The target was small ribosomal subunit protein bS16.

Target sequence: MTVRIRLKRRGRKKTPYYDLVVADQRCARDGATISILGTYNPLTSPSEFNFDEEEVKAWLEKGAQPSDPVQRLLADRGMVPKQNKVPRQPGVTKKQKKEQENKD

Starting nanobody, numbered sequentially along the chain: EVQLVESGGGLVQPGGSLRLSCAASGFEFYFFKMSWVRQAPGKGLEWVAVIGSVGSRTDYVDSVKGRFTISRDNAKKSLYLQMNSLRAEDTAVYYCARIAGYEFRGDPDDLVRGQGTLVTVSS

Folding the sequences together gives this model.
């Protein structure tokens, strides 16, 4: 069983307010009973990201996989390491990305 | 359907011990925080203990700290409350409850709970 921590959009179109949720990777439906770990509102300045830190930490320690957006948000809060690897993209070699990082 | 079935209540002397159990079905138990709440005769619901979804985080109302221990077995889909050094004021119906939101506690009147098991502490 693979456990994921992801953002689940809630509310209507053009209101990008999110629940932070934990679910089995095989459970893809929004209507399923999903445990809520917190909320994310990107519309405020600064954005609001509120969650049960001890529950999230416990899930991470058990090997739960944050989605890429969740990884970034948690890294900004010091909960997980920042990603240091050059992202892969079609048609761009690893050498080109590595050279870009070295110039920074 | 969500079901929570409590058991293990009974009559016990002050200073005695009981172990309550709750069998859960109809939902993915291990994704949810769980709680025990109680209702003394003629009173409202009182939060007693809460346990995190993976079982490492717990919290208790002050009146039971050091005497009660909440635990869970996610493989058996079961929640437990070990009650030691029982007092007359612990007399209540005890309910197993599921917490759906991200708040660690929650309003006990709004939780999904079972039918309850009666604990009576009397000489």
């Amino acid at each position: 069983m693979t456990v994921r921590i992801r953002l689940k959009r809630r509310g209507r179109k053009k209101t990008p307010y999110y629940d932070l949720v934990v679910a089995d990777q095989r459970c893809a439906r929004d209507g399923a009973t999903i445990s809520i770990l917190g909320t994310y509102n990107p519309l405020t300045s600064p954005s609001e990201f509120n969650f049960d830190e001890e529950e999230v930490k416990a899930w991470l320690e058990k090997g739960a996989q944050p989605s890429d957006p969740v990884q970034r948000l948690l890294a900004d809060r010091g909960m997980v390491p920042k990603q240091n690897k050059v992202p892969r993209q079609p048609g761009v070699t690893k050498k080109q990305k590595k050279e870009q990082e070295n110039k920074d | 359907e969500v079901q929570l079935v409590e058991s293990g209540g009974g009559l016990v002397q002050p200073g005695g011990s009981l172990r309550l159990s709750c069998a859960a079905s109809g939902f993915e138990f291990y994704f949810f925080k769980m709680s025990w709440v109680r209702q003394a005769p003629g009173k409202g619901l009182e939060w007693v203990a809460v346990i995190g979804s993976v079982g490492s985080r717990t919290d208790y109302v002050d009146s039971v700290k050091g005497r009660f221990t909440i635990s869970r077995d996610n493989a058996k889909k079961s929640l437990y409350l070990q009650m030691n050094s029982l007092r007359a004021e612990d007399t209540a119906v005890y309910y197993c409850a599921r917490i759906a939101g991200y708040e660690f506690r929650g309003d006990p009147d709004d939780l999904v709970r079972g039918q309850g098991t009666l604990v009576t502490v009397s000489s």

All structures and binding outcomes described here were predicted by computation, and none was measured in an assay.

The first design changed the binder's valine 54 to leucine, in CDR2, and the predicted outcome was a gain in binding over the starting nanobody. Valine had rested against Ala58, Trp59 and Lys62 on a target helix, and leucine met the same residues. The longer side chain probably filled that largely nonpolar patch more fully. This design became the parent, the best so far and the basis for further substitutions.

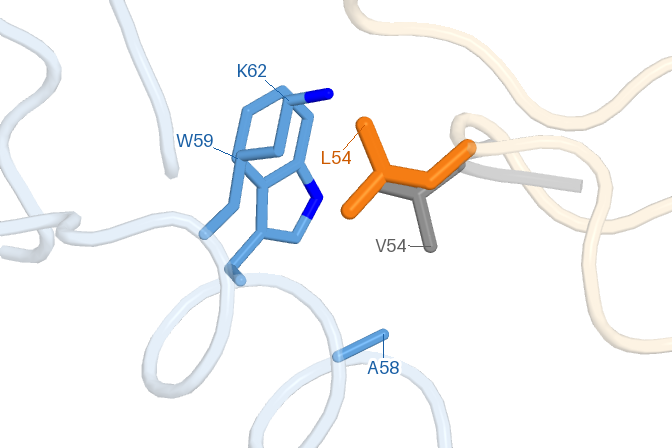
Valine 54 to leucine beside target Ala58, Trp59 and Lys62, with the old side chain gray, the new one orange and target residues blue. These views use one predicted model apiece and draw its polar contacts as dashes; the discussion ignores those that don't recur across predictions.

Next came glycine 52 to tyrosine, in CDR2, which greatly worsened predicted binding. Glycine had only grazed target Glu55, and with tyrosine the binder could not be placed reliably. There may have been no room for a ring so near the helix, or the loop may have needed glycine's flexibility. The parent was kept.

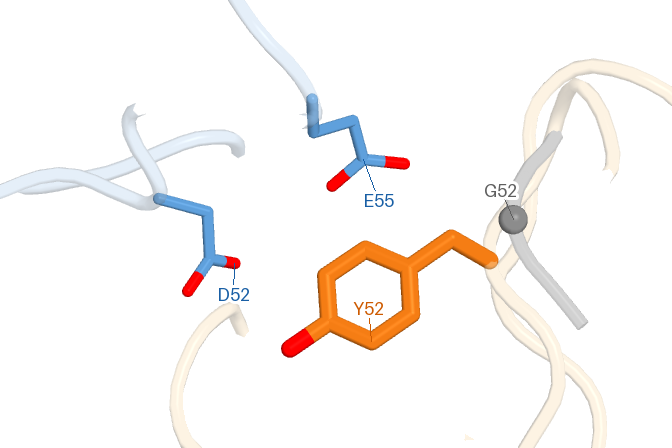
Glycine 52 to tyrosine, with target Asp52 and Glu55.

With alanine 100 changed to glutamate, in CDR3, the binder was predicted to hold the target more strongly than the parent did. Alanine had formed a backbone-to-backbone hydrogen bond with target Ile36, whereas glutamate merely brushed that residue. The contacts did not explain the gain. This design became the parent.

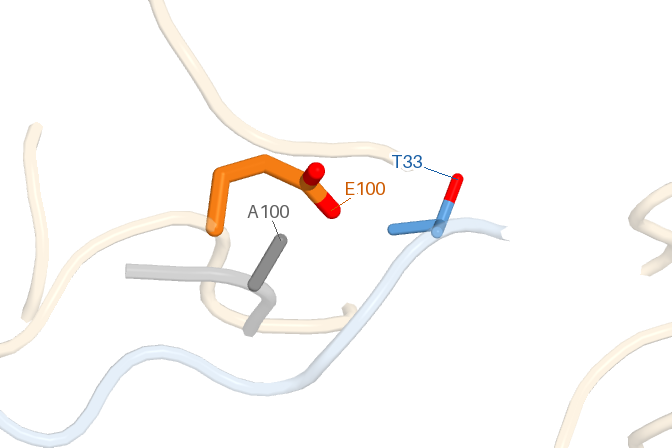
Alanine 100 to glutamate, with target Thr33.

The tyrosine 102 to phenylalanine substitution, in CDR3, was about neutral for computed affinity. Tyrosine had lain against target Ile36, Leu37, Gly38, Thr39, Asn50 and Phe51, and phenylalanine kept these contacts except for Thr39. The ring therefore seemed to matter more than its hydroxyl group. The parent retained tyrosine.

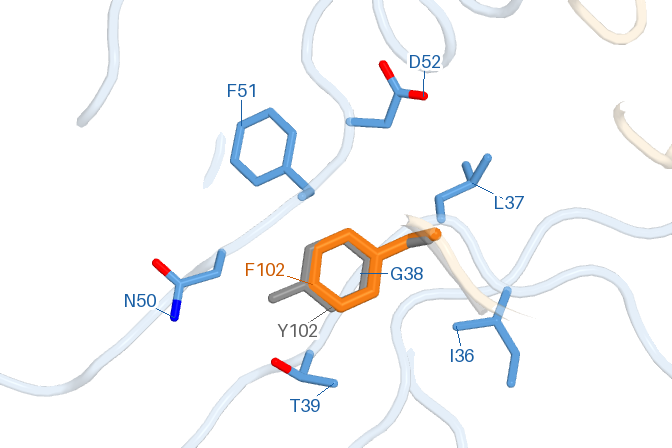
Tyrosine 102 to phenylalanine, with target Ile36 to Thr39 and Asn50 to Asp52.

For phenylalanine 31 to methionine in CDR1, together with glycine 52 to isoleucine in CDR2, the predicted outcome was a large loss. In the parent, Phe31 nestled among target Val3, Val22, Ala23, Asp24 and Trp59 and made a backbone hydrogen bond to Ser35, while the glycine lightly touched target Glu55. The variant had no dependable binding geometry and was set aside. Removal of the ring, added bulk in CDR2, or both could have been responsible.

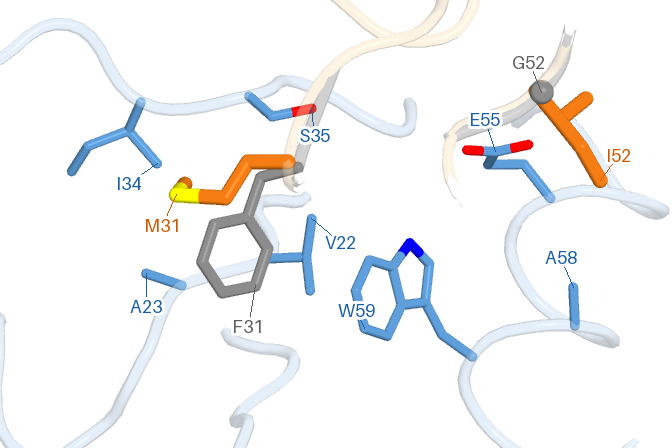
Phenylalanine 31 to methionine and glycine 52 to isoleucine, overlaid on the parent's pose, with target residues including Val22, Ala23, Glu55 and Trp59.

Another design changed serine 53 to tyrosine, in CDR2, which sharply worsened modelled binding. Serine had hydrogen-bonded to target Glu55 and Trp59, made a backbone hydrogen bond to Glu55 as well, and leaned on Trp59. No convincing complex emerged with tyrosine, whose hydroxyl probably lay too far from the backbone to reproduce this compact arrangement. Serine stayed.

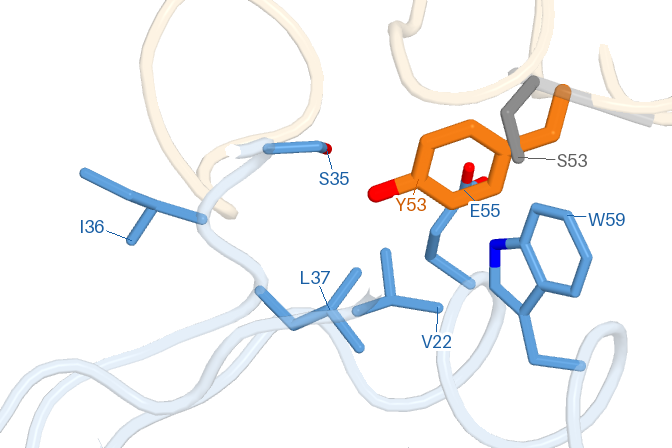
Serine 53 to tyrosine, overlaid on the parent's pose, with target residues including Leu37, Glu55 and Trp59.

The glutamate 100 to lysine variant, in CDR3, seemed in the predictions to bind about as strongly as the parent. Either residue made only glancing contact with target Ile36. Since reversing the charge changed little, the earlier gain over alanine probably did not depend on a negative charge. Glutamate was carried forward.

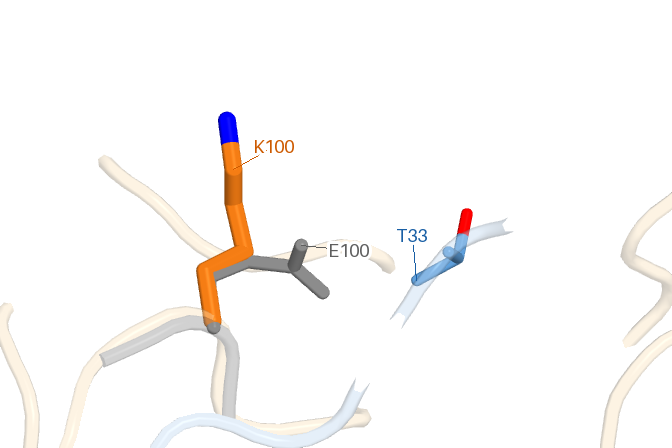
Glutamate 100 to lysine, with target Thr33.

The phenylalanine 32 to valine substitution, in CDR1, greatly reduced predicted affinity. Phenylalanine had covered Thr33, Ile34 and Ser35 in a target loop, but valine scarcely reached Ser35. A new contact between binder Glu28 and target Thr33 did not compensate. Valine was apparently too small to span this stretch, and the parent stood.

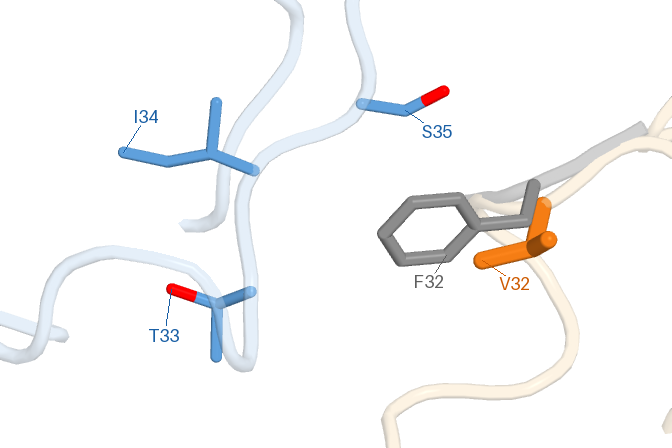
Phenylalanine 32 to valine, with target Thr33, Ile34 and Ser35.

For lysine 33 to isoleucine, in CDR1, the computed outcome was a large loss against the parent. Lysine had formed a salt bridge with target Asp52 and lain alongside Glu55, and isoleucine kept only the latter contact. The binder also shifted, parting its Phe32 from target Ile34 and its Tyr102 from target Thr39 and Asn50. The salt bridge may thus have helped to position the whole interface. Lysine was retained.

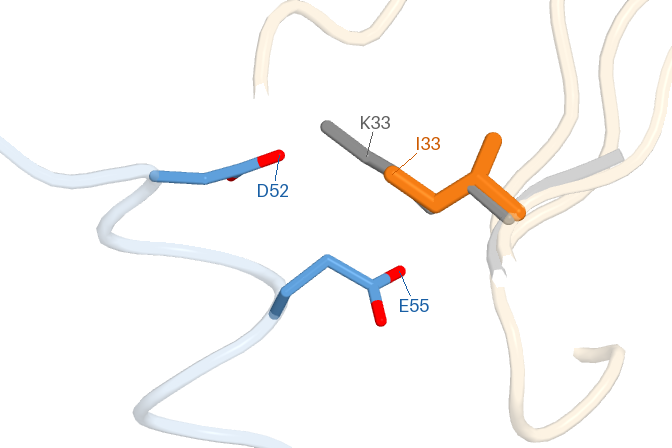
Lysine 33 to isoleucine, with target Asp52 and Glu55.

The next design paired phenylalanine 31 to arginine, in CDR1, with arginine 98 to tyrosine, in CDR3, which made predicted binding far worse. Binder Phe31 had occupied the mostly nonpolar site around target Val3, Val22 and Trp59, while binder Arg98 only skimmed target Thr33. The variant could not be positioned with confidence and was dropped. A charge in the ring's site was plausibly costly, but the effects of the two substitutions could not be separated.

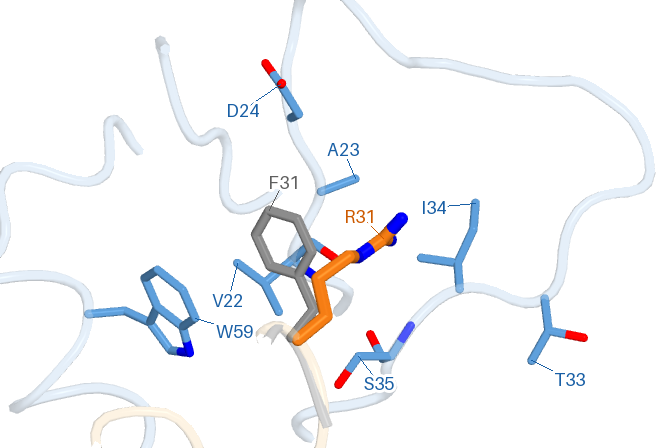
Phenylalanine 31 to arginine, overlaid on the parent's pose, with target residues including Val22, Ala23, Asp24 and Trp59.

With arginine 98 changed to glutamine, in CDR3, the binder was expected to hold the target less strongly than the parent did. Both side chains made only marginal contact with target Thr33, so the contacts offered no clear reason for the loss. Arginine stayed.

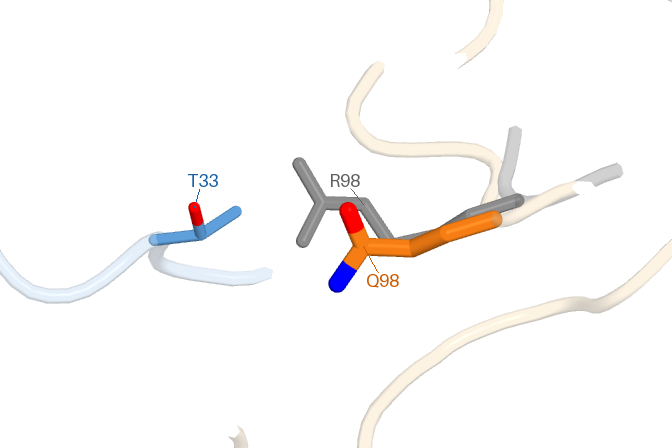
Arginine 98 to glutamine, with target Thr33.

The lysine 33 to arginine substitution, in CDR1, greatly reduced modelled affinity. Lysine had paired with target Asp52 and rested on Glu55, yet arginine, despite the same charge, gave no reliable bound arrangement. Taken with the isoleucine result, this suggested that the site needed both a positive charge and lysine's slimmer shape. The parent was unchanged.

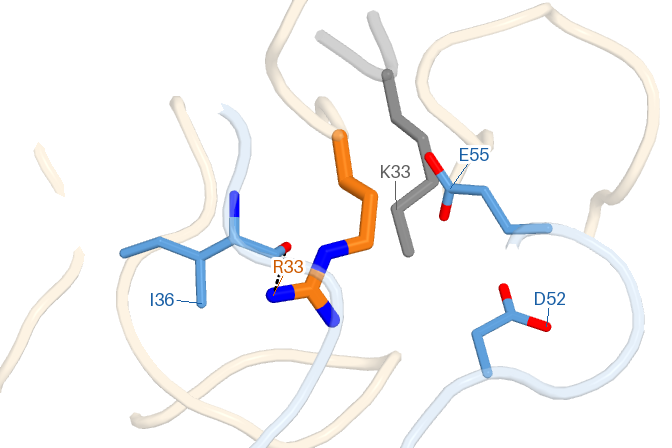
Lysine 33 to arginine, with target Ile36, Asp52 and Glu55.

For arginine 98 to lysine, in CDR3, the predicted outcome was a large loss. Arginine's faint touch on target Thr33 gave way to no persistent contact, and binder Glu28 settled against that threonine. These small changes did not account for the size of the loss. Because lysine fared worse than neutral glutamine, charge alone was an unlikely explanation, and arginine may instead have supported the shape of the binder's loops. It was again retained.

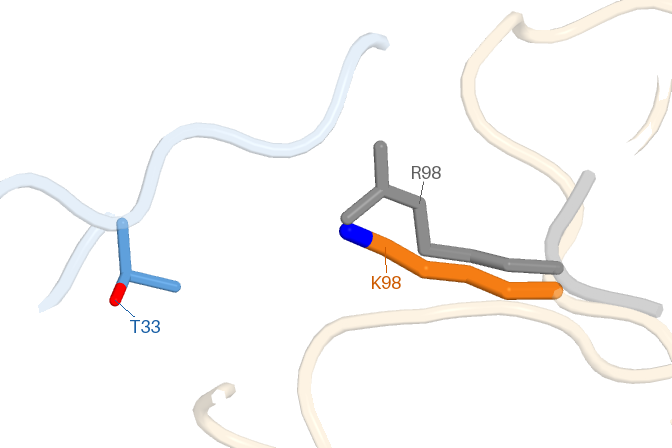
Arginine 98 to lysine, with target Thr33.

Then came tyrosine 102 to serine, in CDR3, which severely worsened computed binding. Tyrosine had spread across target Ile36 to Thr39, Asn50 and Phe51, and with serine no credible complex was found. As phenylalanine had been tolerated, the likely requirement was a broad aromatic surface, which a small polar side chain could not supply. Tyrosine stayed.

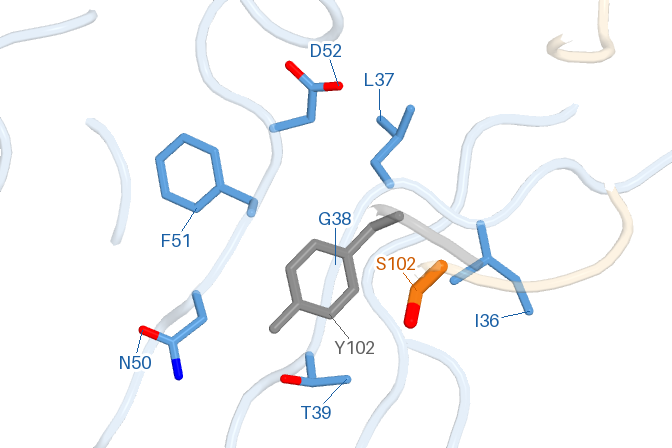
Tyrosine 102 to serine, with target Ile36 to Thr39 and Asn50 to Asp52.

The phenylalanine 31 to valine variant, in CDR1, was predicted to bind far less strongly than the parent. Valine kept the backbone hydrogen bond to target Ser35 and touched Ser35 and Trp59, but lost Val3, Val22, Ala23 and Asp24. Nearby, binder Tyr30 left target Met1 and hydrogen-bonded to Asp24, while binder Glu28 met target Cys27 and approached the like-charged Asp24. This single substitution suggested that the ring's reach into the nonpolar site mattered in itself. The parent was kept.

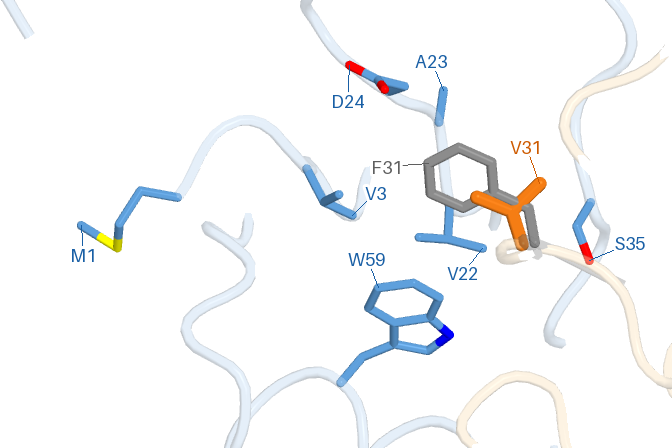
Phenylalanine 31 to valine, with target Met1, Val3, Val22, Ala23, Asp24, Ser35 and Trp59.

The substitutions tyrosine 30 to glutamate, in CDR1, and phenylalanine 104 to aspartate, in CDR3, together enhanced predicted affinity. Tyrosine had rested on target Met1, whereas glutamate just grazed target Trp59. Phenylalanine had made no lasting target contact, and aspartate lay near target Asp52, a pairing of like charges that would ordinarily repel. The contacts did not explain the gain, and neither substitution could be credited alone. Both were carried forward.

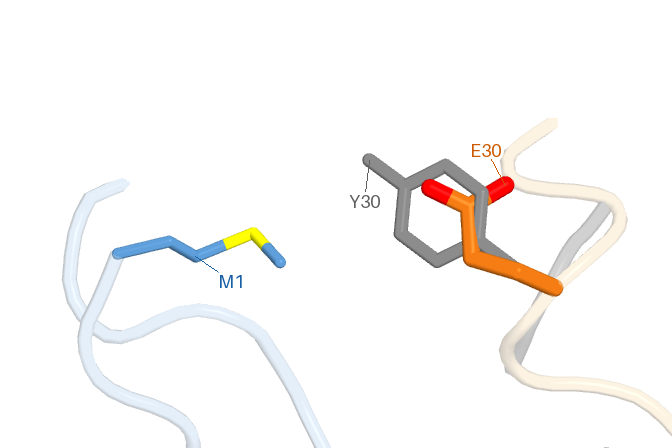
Tyrosine 30 to glutamate, with target Met1.

That design was the best of the series. It combined tyrosine 30 to glutamate, valine 54 to leucine, alanine 100 to glutamate and phenylalanine 104 to aspartate. Its predicted binding was far better than that of the starting nanobody, and its interface was modelled with confidence.

Final sequence: EVQLVESGGGLVQPGGSLRLSCAASGFEFEFFKMSWVRQAPGKGLEWVAVIGSLGSRTDYVDSVKGRFTISRDNAKKSLYLQMNSLRAEDTAVYYCARIEGYEDRGDPDDLVRGQGTLVTVSS

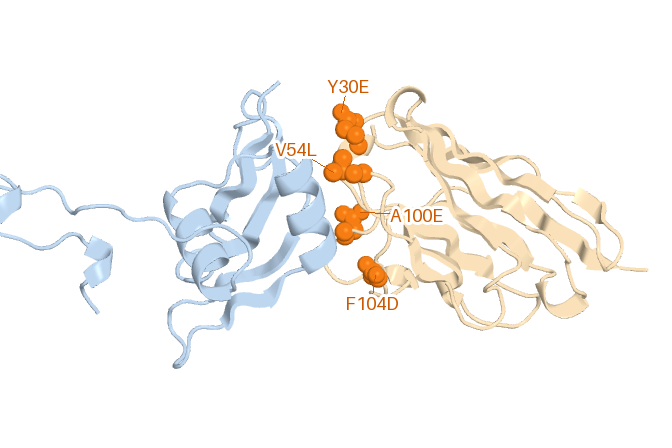
The whole final complex, with the target pale blue, the binder pale orange and the side chains that differ from the start shown as orange spheres.

Against this target, the predictions favored a binder anchored by aromatic rings: Phe31 in the site around target Val3, Val22 and Trp59, Phe32 along target Thr33 to Ser35, and tyrosine or phenylalanine at position 102 against target Leu37, Gly38, Asn50 and Phe51. Along the target's helix and the loop before it, they favored binder Lys33 paired with target Asp52, a small Ser53 hydrogen-bonded to target Glu55 and Trp59, and leucine over valine at binder position 54. Binder Arg57 also formed a salt bridge with target Asp52, though it was never varied.

Among binder positions with little direct contact, the predictions favored keeping Gly52 and Arg98, placing glutamate or lysine at 100, and taking Glu30 and Asp104 as a pair. They disfavored small replacements for the anchoring rings, bulk at binder positions 52 and 53, loss of the charge at 33, and even the seemingly conservative exchange of lysine and arginine at 33 or 98.